Designing a nanobody against a MoaF-like domain

A surface that mixes greasy side chains with charged ones poses a chemical problem: a binder gains by covering the nonpolar patches, but pays for every polar group it takes out of water and leaves without a partner. The site on this target, a MoaF-like domain-containing protein from Bacteroidota, is such a mixture, spread over strands and neighboring loops. All structures and outcomes here are computed, and none has been checked by experiment.

Target sequence: MEAQGQPFRKIETGILTLDVPKSPYPAIGKRVEVDFGEISFVLDFKDQEQMNFKGQNGAMDSVAYTATEIAPNVYMVYWHEPHVGDSVVHIQDFTQSVVYKNITSRNGEFLHLKGTLKIVN

Starting nanobody (VHH): QVQLVESGGGLVQPGGSLRLSCAASGFVFSLSSMYWVRQAPGKGPEWLSHMLMGGGNTKYTDSVKGRFTISRDNAKNTLYLQMNSLKPDDTAVYYCVARAIDYPGSFYWGQGTQVTVSS

Numbering runs sequentially along each chain, with no antibody numbering scheme. Each candidate makes its substitutions in the running best, initially the starting nanobody, and is compared with it.

Candidate 1. R99->Y replaces a CDR3 arginine that forms salt bridges with target E81 and D86 and rests against target V84. The substitution is predicted to destabilize the complex greatly. No reliable binding pose emerges. Tyrosine has no positive charge, so the likely cost is leaving two carboxylates without their partner.

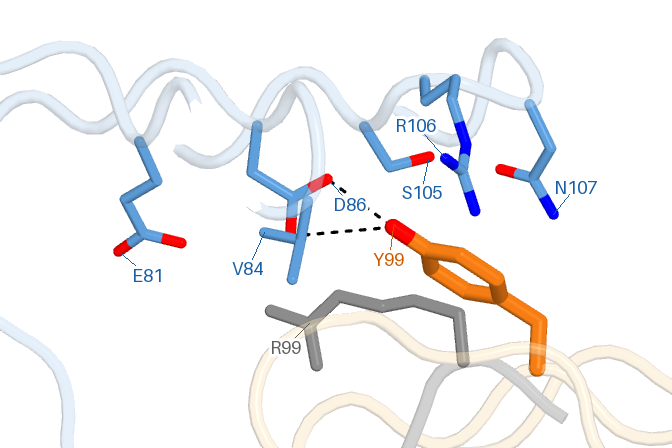
R99->Y near target E81, V84 and D86, with the old side chain gray, the new one orange and target residues blue. The close-ups each come from a single predicted structure, whose polar contacts are dashed; some don't hold up in repeat predictions, and the text doesn't count them.

Candidate 2. G105->P/S106->T alters two CDR3 neighbors: the glycine grazes target M60, D61, H83 and V84, and the serine only brushes V84. With these substitutions, the complex is expected to form far less readily. The model cannot place the binder with confidence. Proline restricts the backbone and threonine adds a branch, so either might distort the loop.

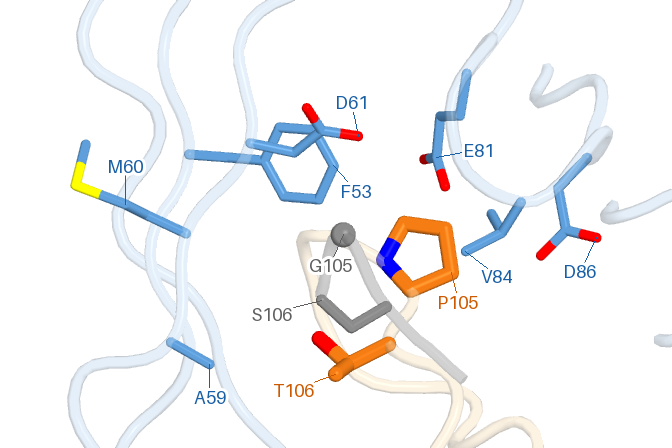
G105->P/S106->T laid onto the earlier design's pose, near target M60, D61 and V84.

Candidate 3. Y35->L/G105->S changes the same glycine along with a CDR1 tyrosine that lies against target N107 and hydrogen-bonds to it. Modeling suggests that the pair loosens binding sharply. There is no dependable pose to inspect. Leucine cannot make the tyrosine's hydrogen bond, and serine may crowd the glycine's place, but their effects cannot be separated.

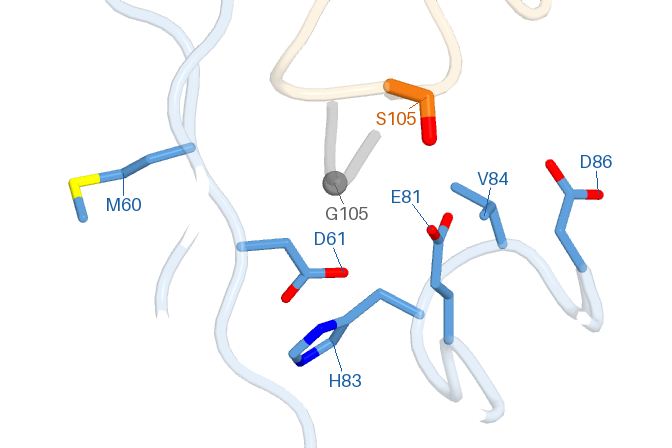
G105->S laid onto the earlier design's pose, near target M60, D61, H83 and V84.

Candidate 4. S33->F exchanges a CDR1 serine that hydrogen-bonds to target E109. Following the substitution, the complex shows improved predicted binding, and this candidate becomes the running best. The ring lies across target S105, E109, F110 and L111. Binder Y35 shifts its hydrogen bond from target N107 to E109, and binder W47 reaches target R106, while binder M53 loses its packing against E109. Covering more of the strand surface probably outweighs the serine's bond, especially as the glutamate finds another partner.

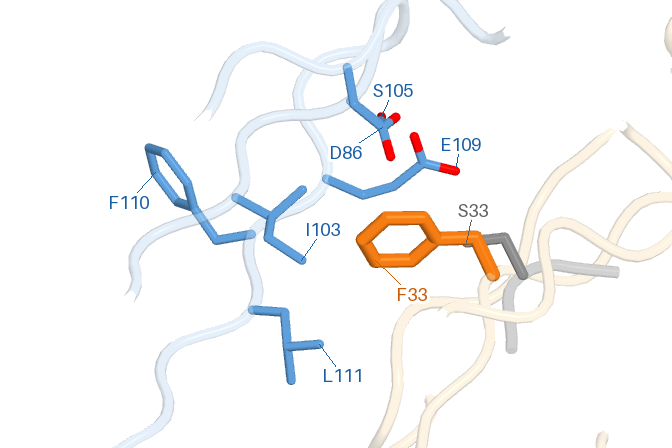
S33->F beside target S105, E109, F110 and L111.

Candidate 5. F107->Y adds a hydroxyl to a CDR3 ring that sits against target V84 and R106. This variant's predicted binding is on par with that of the running best, so it is not carried forward. Tyrosine keeps both contacts and adds hydrogen bonds to R106 and the backbone of V84, while binder W47 loses touch with R106. The new bonds may simply replace ones these groups already make with water.

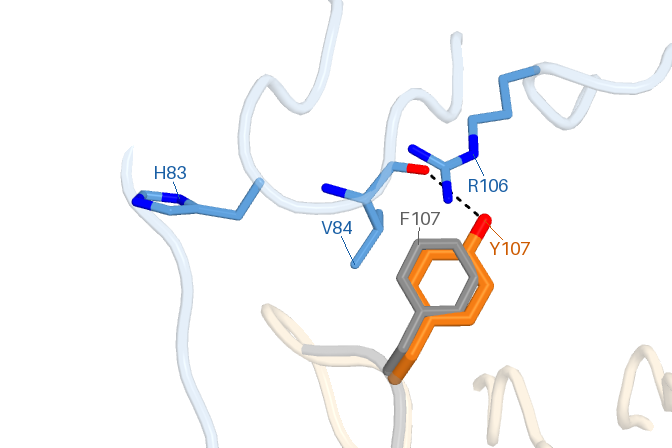
F107->Y beside target H83, V84 and R106.

Candidate 6. G105->F changes only the CDR3 glycine that skims target M60, D61, H83 and V84. When it is introduced into the running best, predicted binding declines steeply. No credible pose is found. The glycine's light contacts evidently do not signal room for a ring: the space may be tight, or the loop may need glycine's backbone freedom.

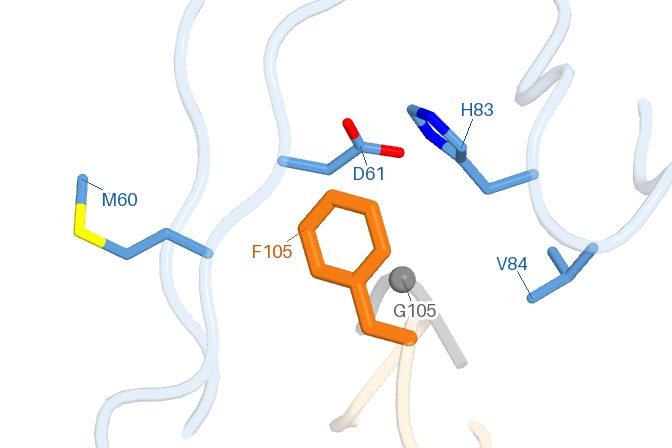
G105->F near target M60, D61, H83 and V84.

Candidate 7. S30->T adds a methyl group to a CDR1 serine in marginal contact with target E38. The substitution leaves the modeled stability of the complex essentially unchanged and is not kept. Threonine touches E38 just as lightly, as suits a position at the rim. Binder Y35 no longer packs against target E109, nor binder W47 against target R106, with little apparent cost.

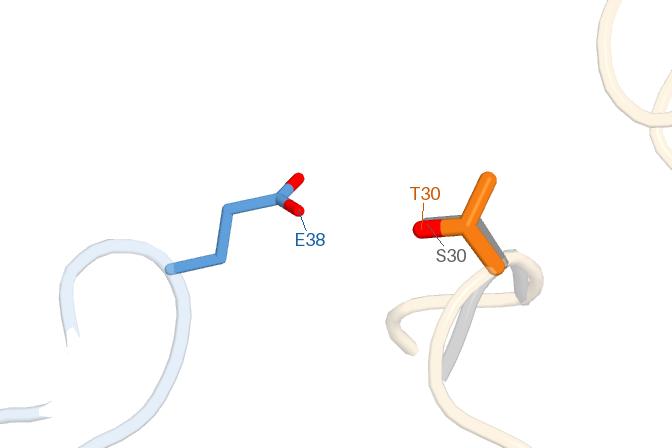
S30->T beside target E38.

Candidate 8. V28->L/P104->Q changes a CDR1 valine lying against target E38 and I39, and a CDR3 proline nestled among target F41, F53, G55, A59 and M60. If the binder takes both substitutions, the complex is predicted to form much less readily. Its pose becomes uncertain. A flexible, polar glutamine seems ill suited to that nonpolar patch, though the leucine may contribute too.

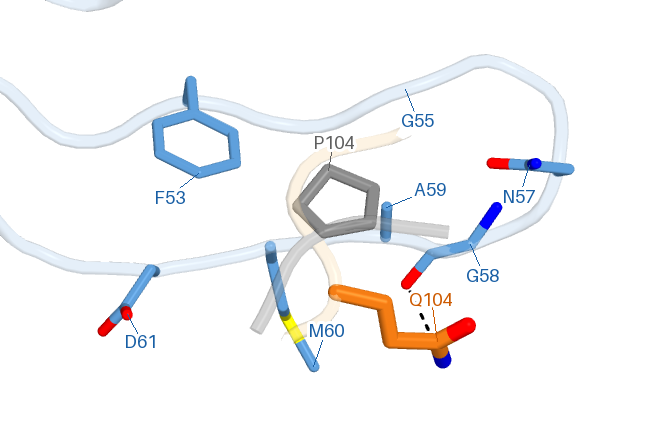
P104->Q near target F53, G55, A59 and M60.

Candidate 9. Y103->N/G105->L replaces a CDR3 tyrosine resting on target N57 and A59, together with the glycine near target M60, D61, H83 and V84. The modeled complex suggests much looser binding than the running best. Asparagine contacts target G55 and N57 and hydrogen-bonds to the backbone of Q56 and N57, while leucine meets target D61 and H83. Binder F107 loses target V84, and binder W47 loses target R106. The new contacts apparently cannot repay the missing ring, a displaced loop, or both.

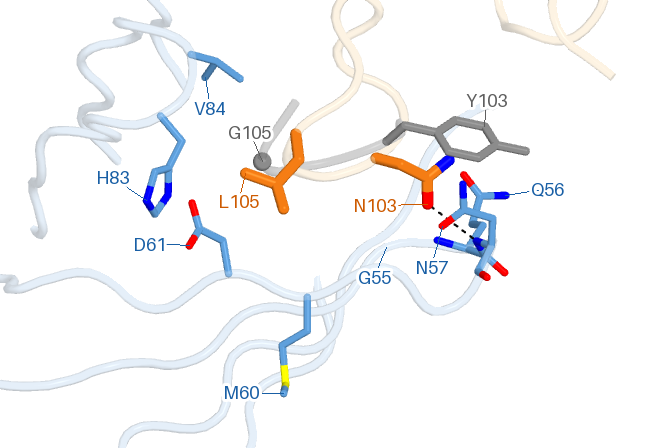
Y103->N/G105->L among target G55, Q56, N57, D61 and H83.

Candidate 10. R99->Y/S106->P changes the arginine paired with target E81 and D86 and the serine that brushes target V84. Following these substitutions, the complex shows severely impaired predicted binding and no trustworthy pose. The tyrosine alone was very costly in candidate 1, so this says little about the proline.

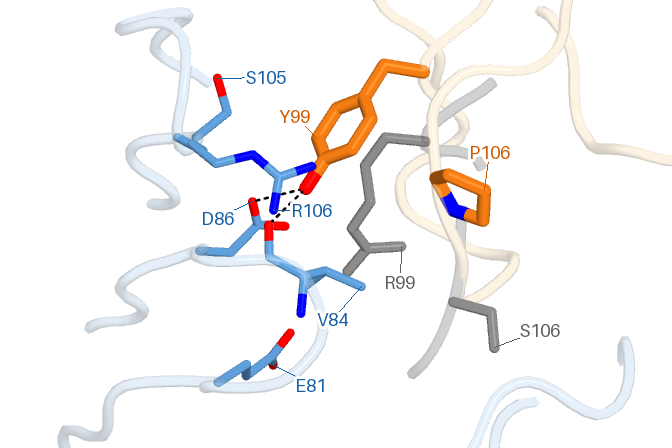
R99->Y/S106->P near target E81, V84 and D86.

Candidate 11. F33->W/L52->V changes the CDR1 ring covering target S105, E109, F110 and L111, and a CDR2 leucine touching E109. This variant's computed binding is stronger than that of the running best, which it replaces. Tryptophan keeps the ring's contacts and extends to target I103, while valine still touches E109. Binder Y35 returns from E109 to target N107, and binder H50 now hydrogen-bonds to E109. Wider coverage by the indole is a plausible reason, but the smaller valine may also help its neighbors settle.

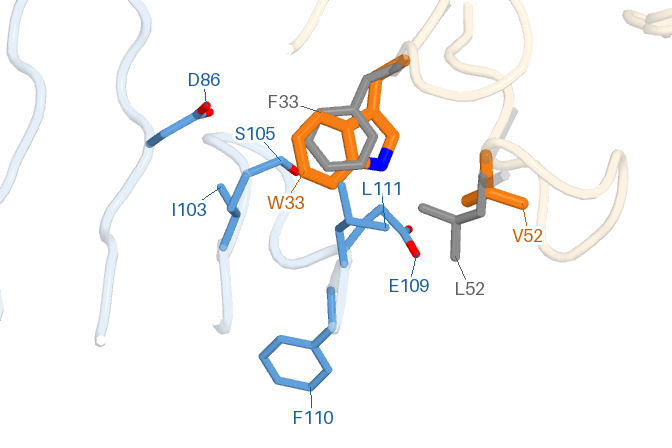
F33->W/L52->V beside target I103, S105, E109, F110 and L111.

Candidate 12. R99->I puts a branched hydrocarbon in place of the arginine that contacts target E81, V84 and D86. When it enters the running best, predicted binding falls sharply. Isoleucine still touches V84, but both salt bridges vanish, as does the packing of binder Y35 against target N107. Nonpolar contact alone appears insufficient beside these acids.

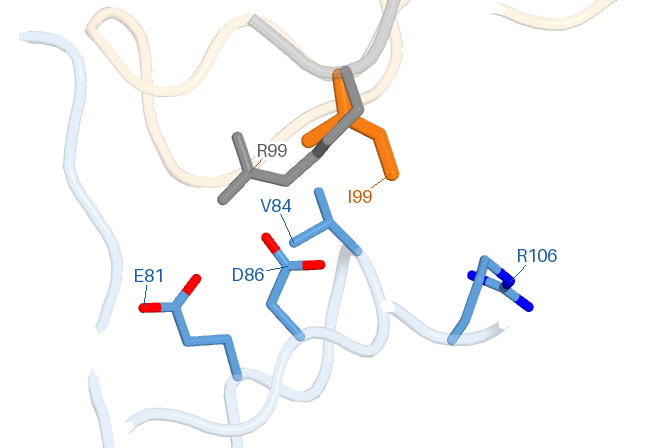
R99->I near target E81, V84 and D86.

Candidate 13. W33->S restores the starting serine where tryptophan spans target I103, S105, E109, F110 and L111. The substitution destabilizes the modeled complex. Serine regains its hydrogen bond to E109, and binder D102 and Y103 pick up target Q56. However, binder L31 loses target I39, binder I101 loses target I103, and binder H50 loses its bond to E109. This supports a large ring at position 33, though it does not settle tryptophan against phenylalanine.

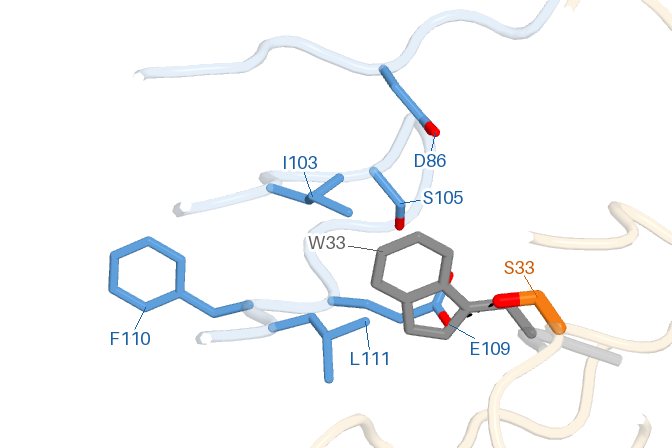
W33->S beside target I103, S105, E109, F110 and L111.

Candidate 14. Y103->Q/P104->Q replaces the CDR3 tyrosine on target N57 and A59 and the proline on target F41, F53, G55, A59 and M60. With both substitutions, the complex is expected to form far less readily. The pose shifts, and the glutamines only graze the target. Binder S30 gains a hydrogen bond to target E38 and binder Y35 moves from target N107 to E109, while binder W33 loses target L111. The loop has probably lost its seat on the nonpolar patch.

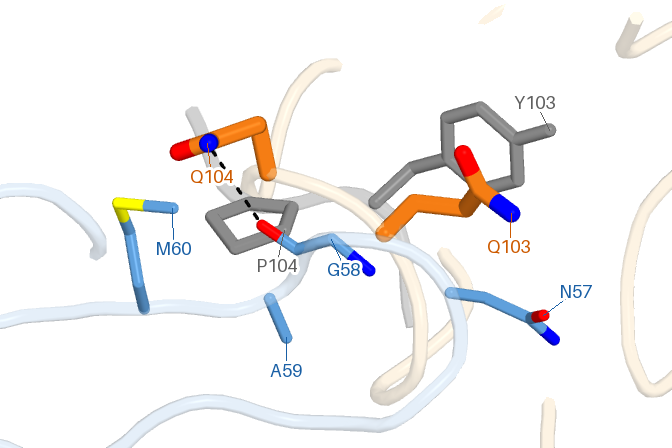
Y103->Q/P104->Q near target N57, G58, A59 and M60, with the old binder laid onto the new pose.

Candidate 15. Y35->H/G105->S changes the tyrosine bonded to target N107 and the glycine skimming target M60, D61, H83 and V84. Modeling suggests that the pair greatly loosens binding. In a shifted pose, histidine hydrogen-bonds to target E109 and serine makes no lasting contact. Binder W33 and D102 gain hydrogen bonds to the target's F110 backbone and N57, respectively, but binder H50 and V52 lose contacts around target N107 and E109. Either substitution could be unseating the binder.

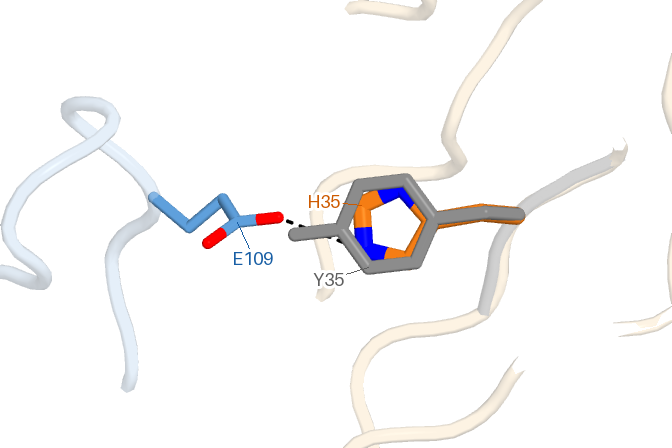
Y35->H beside target E109, with the old binder laid onto the new pose.

Candidate 16. Y35->N/D102->Y alters that tyrosine at target N107 and a CDR3 aspartate lying against target I39. Following the change, predicted binding is heavily impaired, and the model settles on no convincing pose. Asparagine may be too short to reach N107, or the new ring too bulky for its place in the loop.

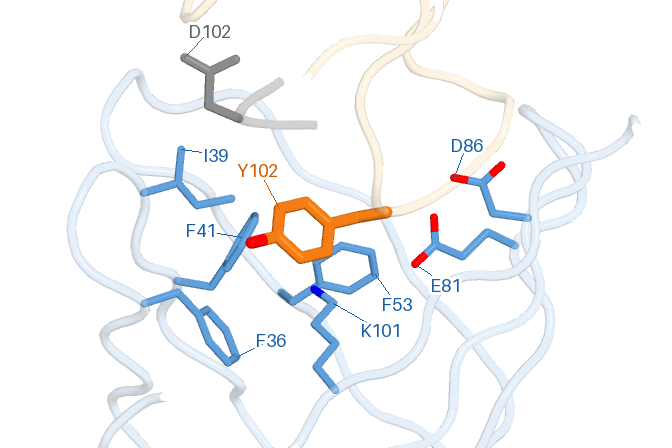
D102->Y laid onto the earlier design's pose, near target I39, F41 and F53.

Candidate 17. R99->Q/G105->S changes the arginine bridging target E81 and D86 and the glycine near target M60 and D61. This variant's predicted binding is far weaker than that of the running best, with no reliable pose. Glutamine can donate hydrogen bonds but cannot balance the acids' charge, and the serine may add strain of its own.

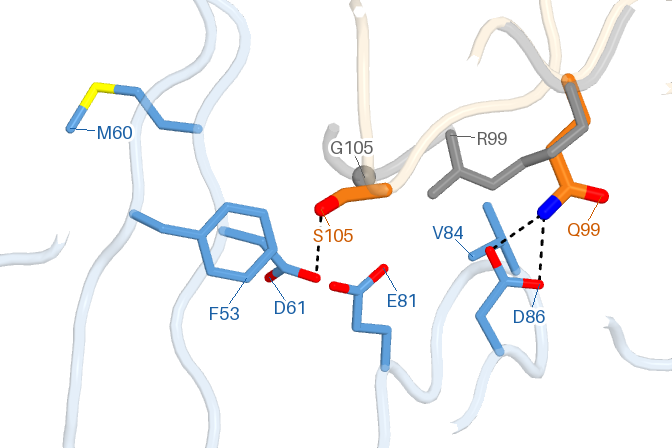
R99->Q/G105->S near target M60, D61, E81, V84 and D86.

Candidate 18. P104->F/G105->A replaces the proline seated by target F41, F53 and M60 and the lightly touching glycine next to it. When both are introduced, computed binding drops steeply and the binder cannot be confidently placed. Both new side chains are nonpolar, which suggests that size or backbone shape matters here, although neither is tested alone.

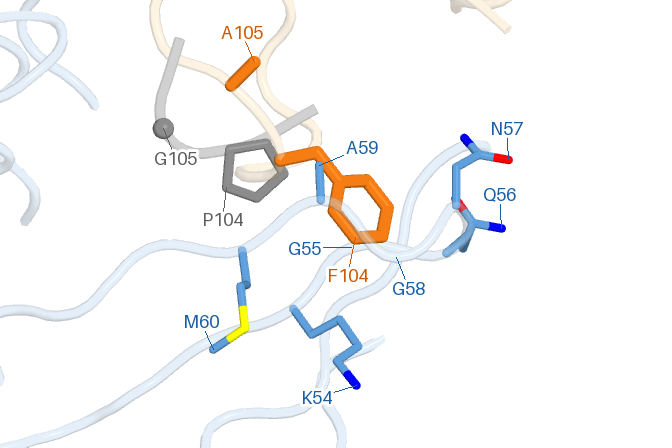
P104->F/G105->A laid onto the earlier design's pose, near target G55, N57, A59 and M60.

Candidate 19. R99->K swaps one positive side chain for another at the contact with target E81, V84 and D86. The substitution is predicted to destabilize the complex greatly. Lysine keeps V84 and the salt bridge to D86 but loses E81. Binder D102 and Y103 gain target Q56, while binder Y35 stops packing against target N107. Charge alone seems insufficient, probably because arginine's broad guanidinium group can engage both acids at once.

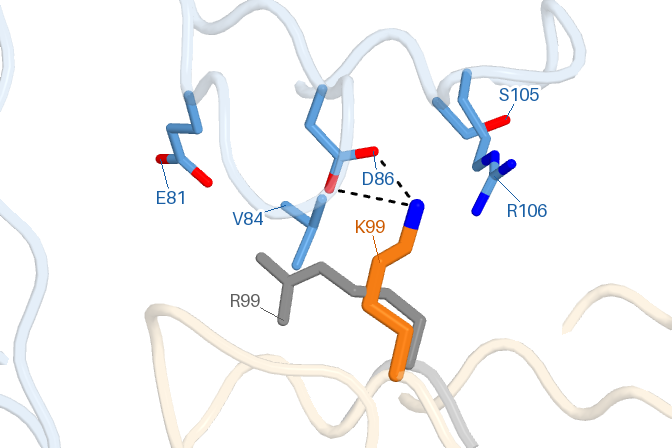
R99->K near target E81, V84 and D86.

The best design overall is candidate 11, which differs from the start by S33->W/L52->V. Its interface is modeled with confidence, and its predicted binding is far better than that of the starting nanobody.

Final sequence: QVQLVESGGGLVQPGGSLRLSCAASGFVFSLSWMYWVRQAPGKGPEWLSHMVMGGGNTKYTDSVKGRFTISRDNAKNTLYLQMNSLKPDDTAVYYCVARAIDYPGSFYWGQGTQVTVSS

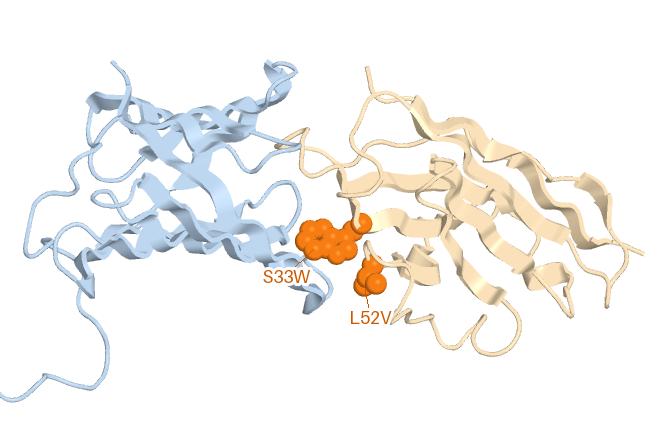
The whole final complex, with the target pale blue, the binder pale orange and side chains that differ from the start as orange spheres.

The predictions favor a large aromatic side chain at binder position 33, covering the target strands from I103 and S105 to E109, F110 and L111, with binder Y35 and H50 supplying hydrogen bonds to target N107 and E109. They favor arginine at binder position 99, facing target E81 and D86; tyrosine, isoleucine and even lysine each fare far worse.

They also favor keeping binder Y103, P104 and G105, with the compact proline against target F41, F53 and M60 and no side chain at 105. That advice is less specific, since only G105->F is tested alone, and binder Y35 likewise changes only in combination. Binder position 30 tolerates threonine and position 107 tolerates tyrosine, without predicted gain. What to avoid is leaving either target E81 or D86 unpaired, adding bulk at the CDR3 glycine, or giving up broad ring contacts for an extra hydrogen bond.